# Reading a nanobody interface on a GFA family protein

The binder covers a stretch of β-strands on its target, along with the neighbouring loops, the edge of a helix and the C-terminal tail. That target is a GFA family protein from Pseudomonadota, and the binder is a 117-residue nanobody. Every structure and every change in binding here is computed, not measured.

Target: MSIEVEGDPLGVGLCHCFACQRRTGSVFAALASFAAPYKVTGTATEYGRTGDQGAKFRFRFCPVCGTNLFHTEEGYEQSSVGVAVGAFADPSFPPPQDSVYECRRHRWVRLPPGVRTYERDPT

Starting binder: QLQLVESGGGLVQAGGSMRLSCAASGFTDNYELGWHRQAPGKQRELVAKILRGYTYYDDSVKGRFTISRDNTKNTVYLQMNSLKVEDTAVYYCAAGAIGTERGFSYWGQGTQVTVSS

Structure prediction before any mutation:
């Protein structure tokens, strides 16, 4: 299972909600948004969930290595895709601009300077 | 305070043009801005969106509609040319923080566009 994206990410964000923590098996999800087109190759295990504001997401995992790879939102598949930052295995990847669900952030996790923070969704 | 306020809707003849405006007070360049529309009895659908230099258009409006953003006025525009009766809908301005699992989470009240034959 692989995904090919073009260009720089449109944005990079962190989500500390419990669903993201459980899904990633870590203390937050780090996600990068990319514009279409993107190319998906291979077979994925899929997990679907509805977000707190009703958006429907489909997450794709590699069934061979277990990597949490990318997600799409229903109705927006042709415009953009969200890719897990860790899937690039690149410590030079651009840092996050936003951090959401700060009310669920682990106290020992510290953010880079300049990250915009939100207790929950930006609303 | 973050606000989205649409204006510019109204009645227009088929083949005509109209420009919608959205005052997007408080939204920085970390927000993707977009126009959605909802025709009677139909689901709300993405028409166009813009983030910095990236734009996206639904196939039904490509070549006819242009989205643009004026950062000095904090305003996003939708220029609609060659209008068709099928473009009749309530048009909503929307915004979402990029790089999150949220999608568009801020919405204006909508402005009616009616295209007469």
């Amino acid at each position: 299972m692989s995904i090919e994206v073009e260009g720089d990410p449109l944005g990079v964000g962190l989500c500390h909600c419990f669903a993201c923590q459980r899904r990633t098996g870590s203390v937050f999800a780090a996600l990068a948004s990319f514009a279409a087109p993107y190319k998906v190759t291979g077979t994925a295990t899929e997990y679907g969930r509805t977000g707190d504001q009703g958006a429907k997401f489909r997450f794709r995992f590699c069934p061979v290595c277990g990597t949490n790879l990318f997600h799409t939102e229903e109705g927006y598949e042709q415009s953009s895709v969200g890719v897990a930052v860790g899937a690039f295995a690149d410590p030079s990847f651009p840092p996050p601009q936003d951090s959401v669900y700060e009310c669920r952030r682990h106290r020992w996790v510290r953010l880079p300077p300049g990250v915009r923070t939100y207790e929950r969704d930006p609303t | 305070q973050l606000q989205l306020v649409e204006s510019g809707g109204g009645l227009v003849q088929a083949g005509g043009s109209m420009r919608l405006s959205c005052a997007a007070s408080g939204f920085t360049d970390n927000y993707e801005l977009g126009w959605h529309r909802q025709a009677p009895g139909k689901q709300r659908e993405l028409v166009a969106k813009i983030l910095r230099g990236y734009t996206y258009y639904d196939d039904s409006v490509k070549g006819r509609f242009t989205i643009s953003r004026d950062n000095t006025k904090n305003t996003v525009y939708l220029q609609m040319n060659s209008l068709k009766v099928e473009d009749t809908a309530v048009y909503y301005c929307a915004a979402g923080a990029i790089g999150t699992e949220r999608g568009f989470s801020y919405w204006g009240q909508g402005t009616q566009v009616t295209v007469s034959s």

The binder's CDR3 loop lies across the strands, pairing backbones with target G13 and reaching the tail at D121 to T123. CDR2 meets target L10 and Q78 to S80, while CDR1 touches target Y118. Each round makes replacements in the running best, initially the starting binder.

## 1. Y54N and R102G

Binder Y54 rests against target L10 and A35 and hydrogen-bonds to the S79 backbone. Binder R102 lies on target D121 and P122, forming a salt bridge with D121. What is the net effect on binding of Y54N with R102G?

A large predicted loss. The variant cannot be placed reliably, so its contacts are unknown. Both side chains shrink, which plausibly removes support from separate loops at once.

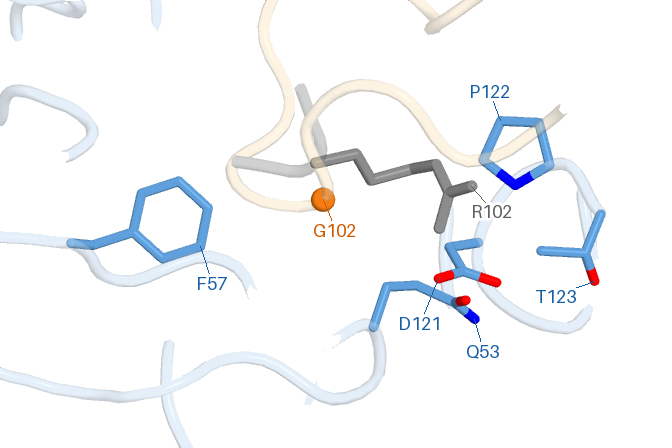
R102G near target Q53, D121 and P122, with the old side chain in gray, the new residue in orange and the target in blue. Only one of the repeated predictions is pictured each time, with dashes for its possible hydrogen bonds; the discussion ignores those that don't recur across predictions.

## 2. Y54H and Y56N

Beside Y54 in CDR2, binder Y56 leans on target Q78 and S79. Do Y54H and Y56N reduce how well the binder holds on?

Yes, the predicted hold is greatly reduced. No dependable structure emerges, but smaller, more polar residues may cover this patch less well than tyrosine rings.

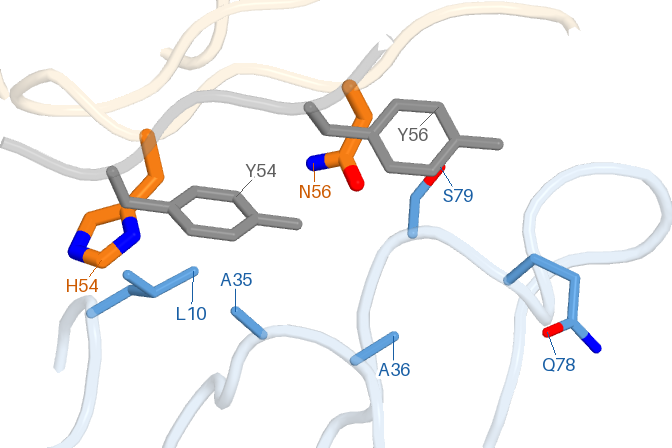
Y54H and Y56N beside target L10, A35, Q78 and S79.

## 3. Y56N and G103N

Binder Y56 covers target Q78 and S79, whereas binder G103 only grazes target E73. Were the binder to carry Y56N and G103N, how would it fare against the running best?

Worse, by prediction, and its position on the target is uncertain. Losing the ring could be responsible, as could restricting a flexible glycine position.

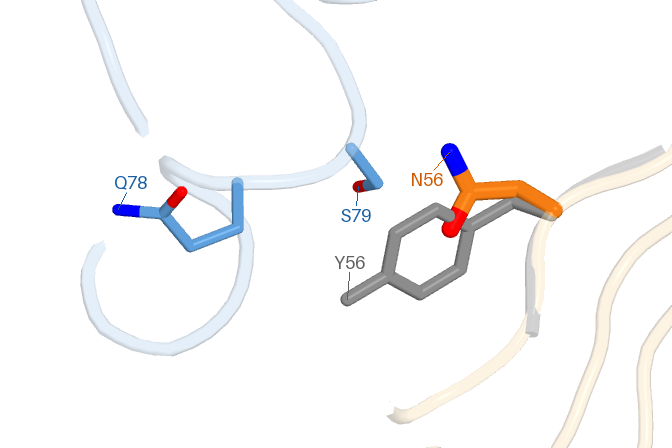
Y56N, laid onto the earlier design's pose, beside target Q78 and S79.

## 4. Y56D and F104W

Binder F104 sits against target Y76, on the loop that binder Y56 meets at Q78 and S79. Do Y56D and F104W weaken or strengthen the association?

They are predicted to weaken it sharply. Without a trustworthy structure, we can only suspect that aspartate substitutes poorly for a ring, or that tryptophan crowds target Y76.

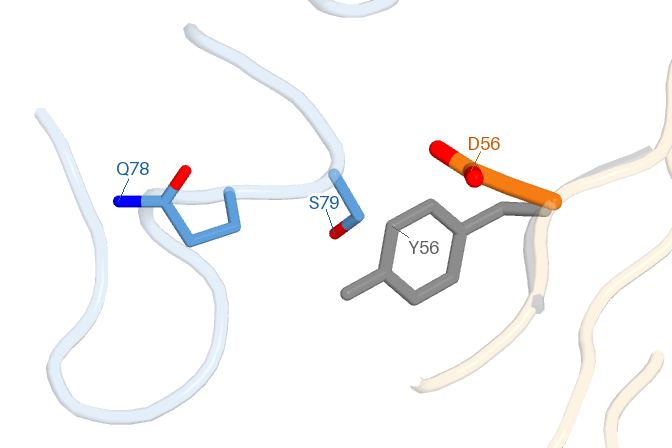
Y56D, overlaid on the earlier pose, with target Q78 and S79.

## 5. Y56T and R102K

Binder Y56 lies along target Q78 and S79, and binder R102 pairs with target D121. What do you predict for target engagement with Y56T and R102K?

Probably much weaker engagement, with no clear modelled arrangement. Lysine keeps the positive charge, so that charge is apparently not enough to preserve this variant's fit.

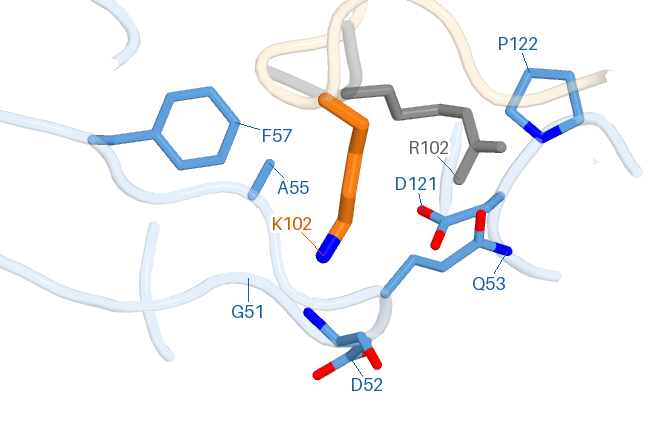
R102K, superimposed on the earlier pose, among target Q53, F57, D121 and P122.

## 6. L51A and R102G

Binder L51 makes a hydrophobic contact with target L10, while binder R102 reaches target D121 and P122. Suppose we need a binder at least as good as the running best. Does L51A with R102G clear that bar?

No, it is predicted to fall far short. Its contacts cannot be read reliably, though both replacements strip away surface that could lie against the target.

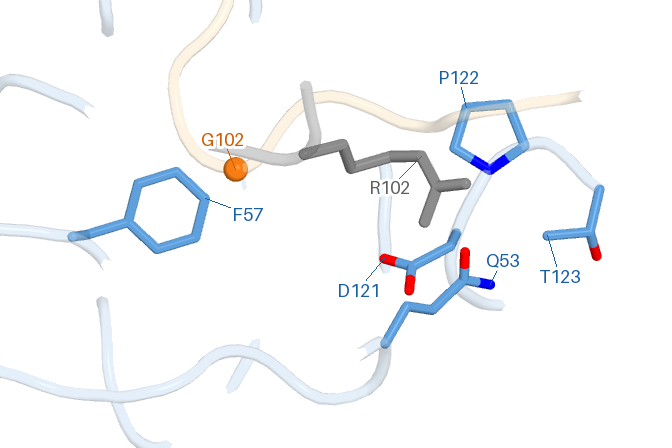
R102G, placed on the earlier pose, near target F57, D121 and P122.

## 7. Y31V and R52E

Binder Y31 hydrogen-bonds to target Y118, and binder R52 to the backbone of target L10. What is the net effect of Y31V with R52E?

A large net loss in computed binding, with the placement unresolved. Valine has no hydroxyl and glutamate cannot donate hydrogen bonds as arginine does, so either may contribute.

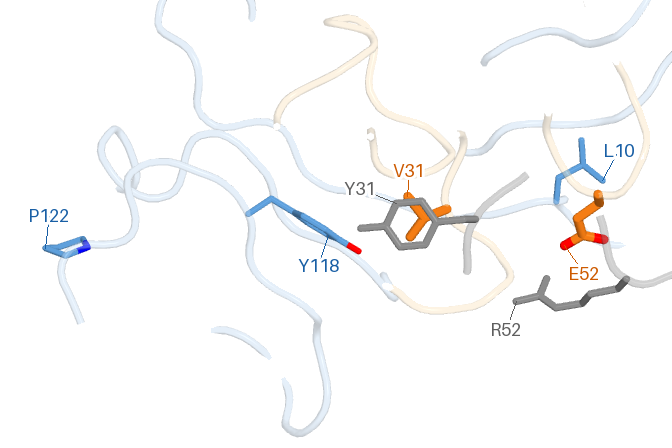
Y31V and R52E with target L10, Y118 and P122.

## 8. R102Y and G103K

Binder R102 meets target D121 and P122, and its neighbour G103 just brushes target E73. Do R102Y and G103K loosen the binder's hold?

Yes, the modelled hold is reduced. The geometry is too uncertain to say why, although adjacent bulky residues might reshape CDR3.

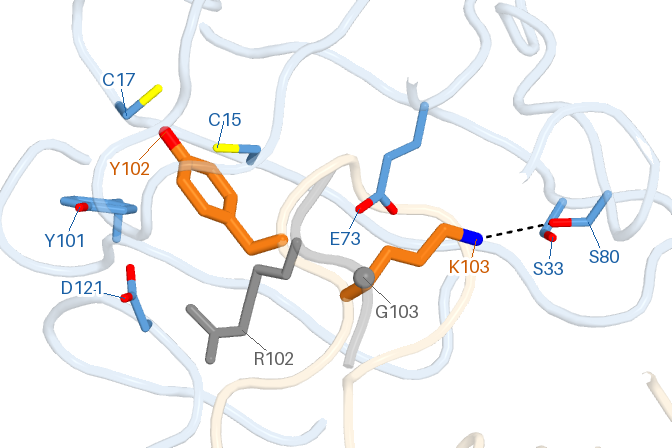
R102Y and G103K with target E73, S80, Y101 and D121.

## 9. Y54R and I98V

Binder Y54 spans target L10, A35 and S79, and binder I98 lies over target G11. How would a binder carrying Y54R and I98V fare?

Likely far worse than the running best, and the prediction offers no credible complex. Arginine brings charge to a partly hydrophobic patch and valine shortens the reach toward the strand; either could matter.

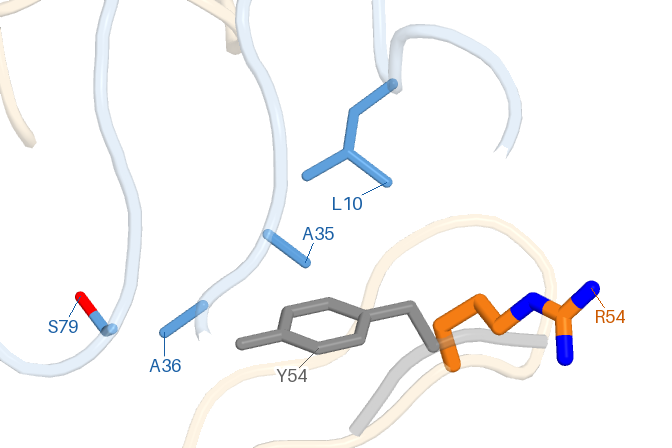
Y54R, laid over the earlier pose, near target L10, A35 and S79.

## 10. R52Q and F104I

Binder R52 bonds to the backbone of target L10, and binder F104 contacts target Y76. Do R52Q and F104I strengthen the association or weaken it?

They weaken the predicted association greatly. The new contacts are unknown, but glutamine's shorter reach and the loss of an aromatic partner for target Y76 are both possible causes.

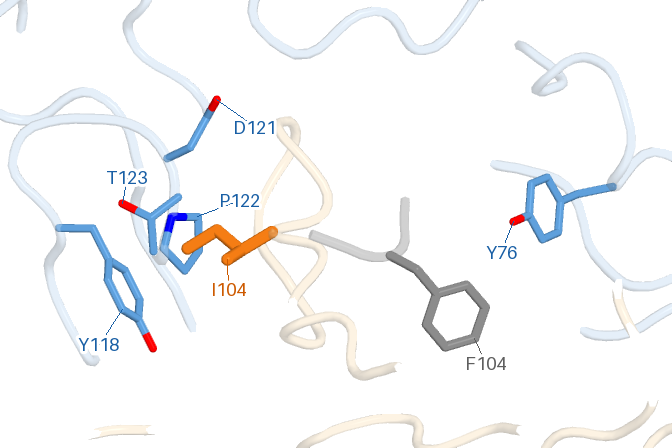
F104I, overlaid on the earlier pose, with target Y76, Y118 and P122.

## 11. I98M and T100I

Binder I98 covers target G11, and binder T100 touches target V100. What consequence do you expect from I98M with T100I?

Much weaker predicted engagement, without a settled binding position. These residues flank the backbone pairing with target G13, where shape may matter more than added hydrophobicity.

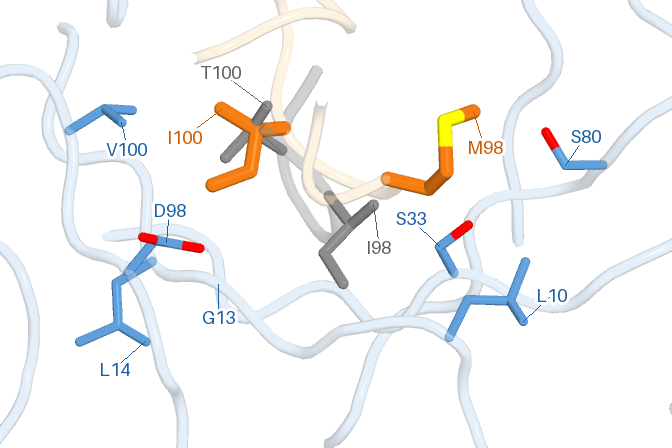
I98M and T100I against target L10, G13, S33 and V100.

## 12. R102L and Y106L

Binder R102 forms its salt bridge with target D121. Binder Y106 rests on target P122 and T123 and hydrogen-bonds to their backbone. Is a variant with R102L and Y106L at least as good as the running best?

Yes, it is predicted to surpass it, and both replacements are carried forward. Binder L102 nestles against target V100, D121 and P122, while binder L106 still touches the tail without the hydrogen bonds. The salt bridge appears dispensable, perhaps because leucine suits the nonpolar surface around it, though neither replacement is tested alone.

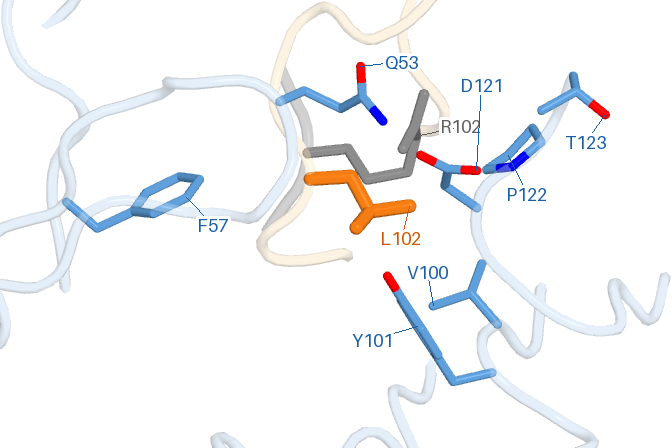
R102L among target F57, V100, D121 and P122.

## 13. I98M and G99Q

In the new running best, binder I98 touches target L10 and G11, and binder G99 makes the backbone hydrogen bond with target G13. What is the net effect of I98M with G99Q?

A large loss in expected binding. The variant has no reliable placement, but a side chain at binder position 99 could push the paired backbones apart. Methionine, shared with round 11, may also fit badly.

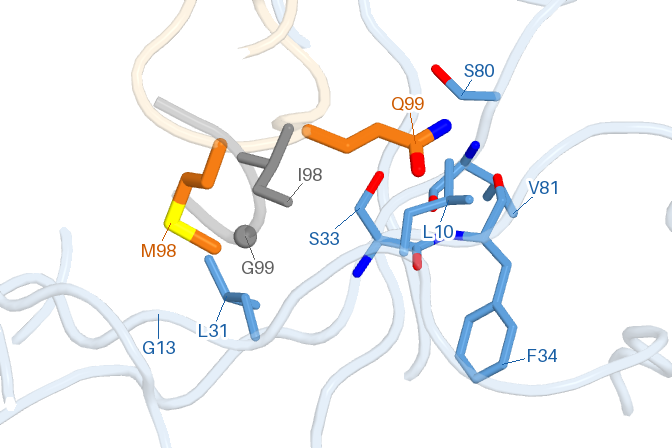
G99Q and I98M, superimposed on the earlier pose, near target L10, G13 and S33.

## 14. Y31W and L51F

Binder Y31 now lies against target Y118 and P122, hydrogen-bonding to the former, and binder L51 touches target L10. Do Y31W and L51F reduce the hold?

No, the predicted hold is about the same, and the running best stays. Binder W31 keeps target P122 but loses Y118, and binder F51 still meets target L10. Elsewhere, binder T28 and N30 lose their packing against target R116 and Q97, and binder R52 loses its hydrogen bond. Larger rings may compensate, but the contacts alone do not explain the tie.

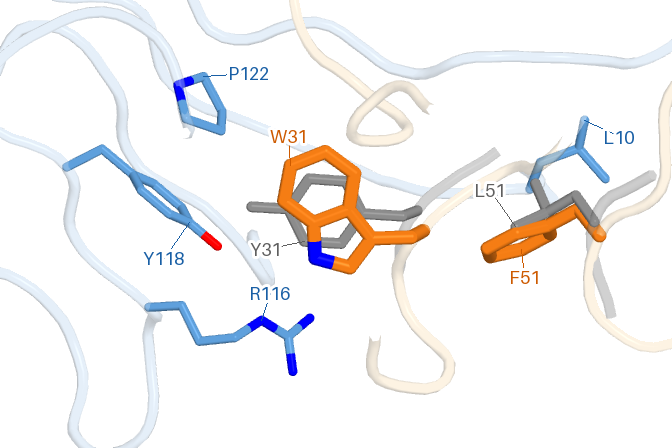
Y31W and L51F with target L10, R116, Y118 and P122.

## 15. G99S and L106D

Binder G99 pairs with target G13, and binder L106 lies on target P122 and T123. How would the binder fare with G99S and L106D?

Worse than the running best, by prediction. Binder S99 presses on target V12 and G13 without the backbone hydrogen bond, and binder D106 keeps only target T123. Binder N30 and Y31 also part from target Q97 and P122, respectively. Even serine may be too large here, and aspartate is probably a poor partner for proline.

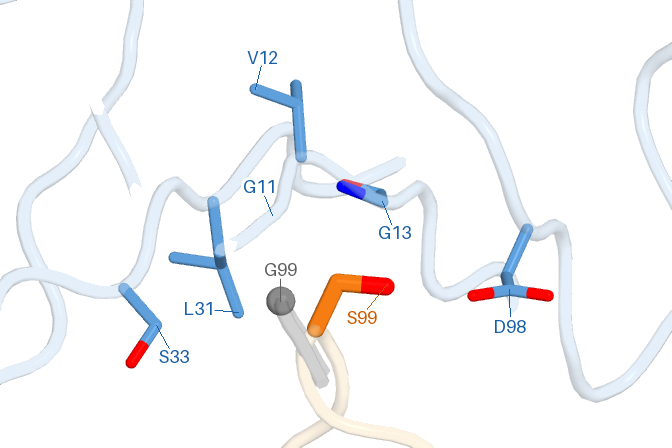
G99S beside target G11, V12, G13 and S33.

## 16. A97L and L106Y

Binder A97 scarcely reaches target P122, while binder L106 contacts target P122 and T123. Do A97L and L106Y weaken or strengthen the association?

They strengthen the predicted association, and this variant becomes the running best. Binder L97 fits against target D98, Y118 and P122, and the restored Y106 regains its hydrogen bonds to the tail's backbone. Binder I98 gains target S33, and binder N30 shifts from target Q97 to R116, which binder T28 releases. Filling spare room and restoring polar bonds could each help; their shares cannot be separated.

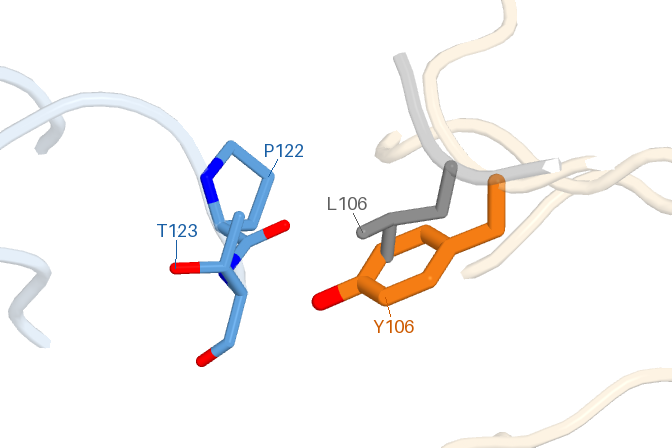
L106Y against target P122 and T123.

## 17. Y56H and G99M

Binder Y56 rests on target Q78 and S79, and the backbone of binder G99 now bonds to both target G13 and S33. What do you predict for engagement with Y56H and G99M?

Probably far weaker engagement, so the running best stands. In the model, binder H56 keeps the tyrosine's partners, while binder M99 lies on target G11 to G13 with its backbone hydrogen bonds gone. That points toward methionine as the cause, without clearing histidine.

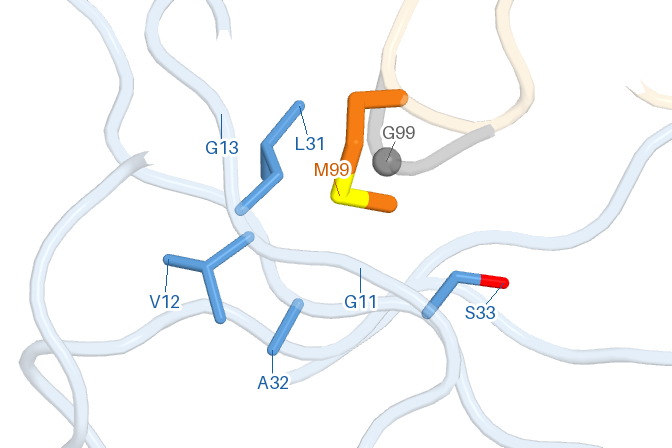
G99M beside target G11, V12, G13 and S33.

## The best design

The overall best is the design from round 16: QLQLVESGGGLVQAGGSMRLSCAASGFTDNYELGWHRQAPGKQRELVAKILRGYTYYDDSVKGRFTISRDNTKNTVYLQMNSLKVEDTAVYYCAAGLIGTELGFSYWGQGTQVTVSS

It differs from the start by A97L and R102L, since position 106 returns to tyrosine. Its predicted binding is far better than the start's, and confidence in its modelled interface is moderate.

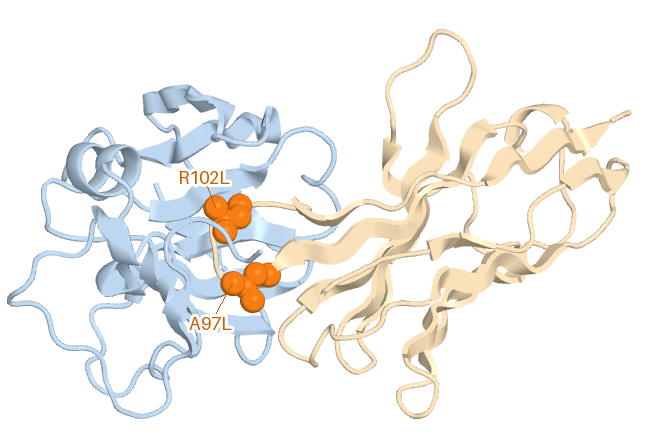
The final complex, with the target in pale blue, the binder in pale orange and the side chains that differ from the start as orange spheres.

## What does this target want from a binder?

The predictions favor a CDR3 that lies close against the strands. Glycine at binder position 99 allows backbone bonds to target G13 and S33, with binder I98 and T100 packing on either side. Binder E101 forms salt bridges with target R23 and R49, although no round tests it. Near the target's tail, the favored combination is leucine at binder positions 97 and 102 with tyrosine at 106, surrounding target P122 with nonpolar surface while bonding to the backbone.

Around that core, the predictions favor keeping binder Y56 against target Q78 and S79, binder F104 against target Y76, and binder R52 near target L10. Binder Y54 also seems worth keeping, though it makes no clear contact in the final model. Binder positions 31 and 51 tolerate larger aromatic residues together, without predicted gain.

Because the replacements come in pairs, advice on any single position remains an inference. With that caution, the predictions argue against adding a side chain at binder position 99 or 103, trading the CDR2 tyrosines for small or charged residues, stripping position 102 to glycine, and placing an acid at 106.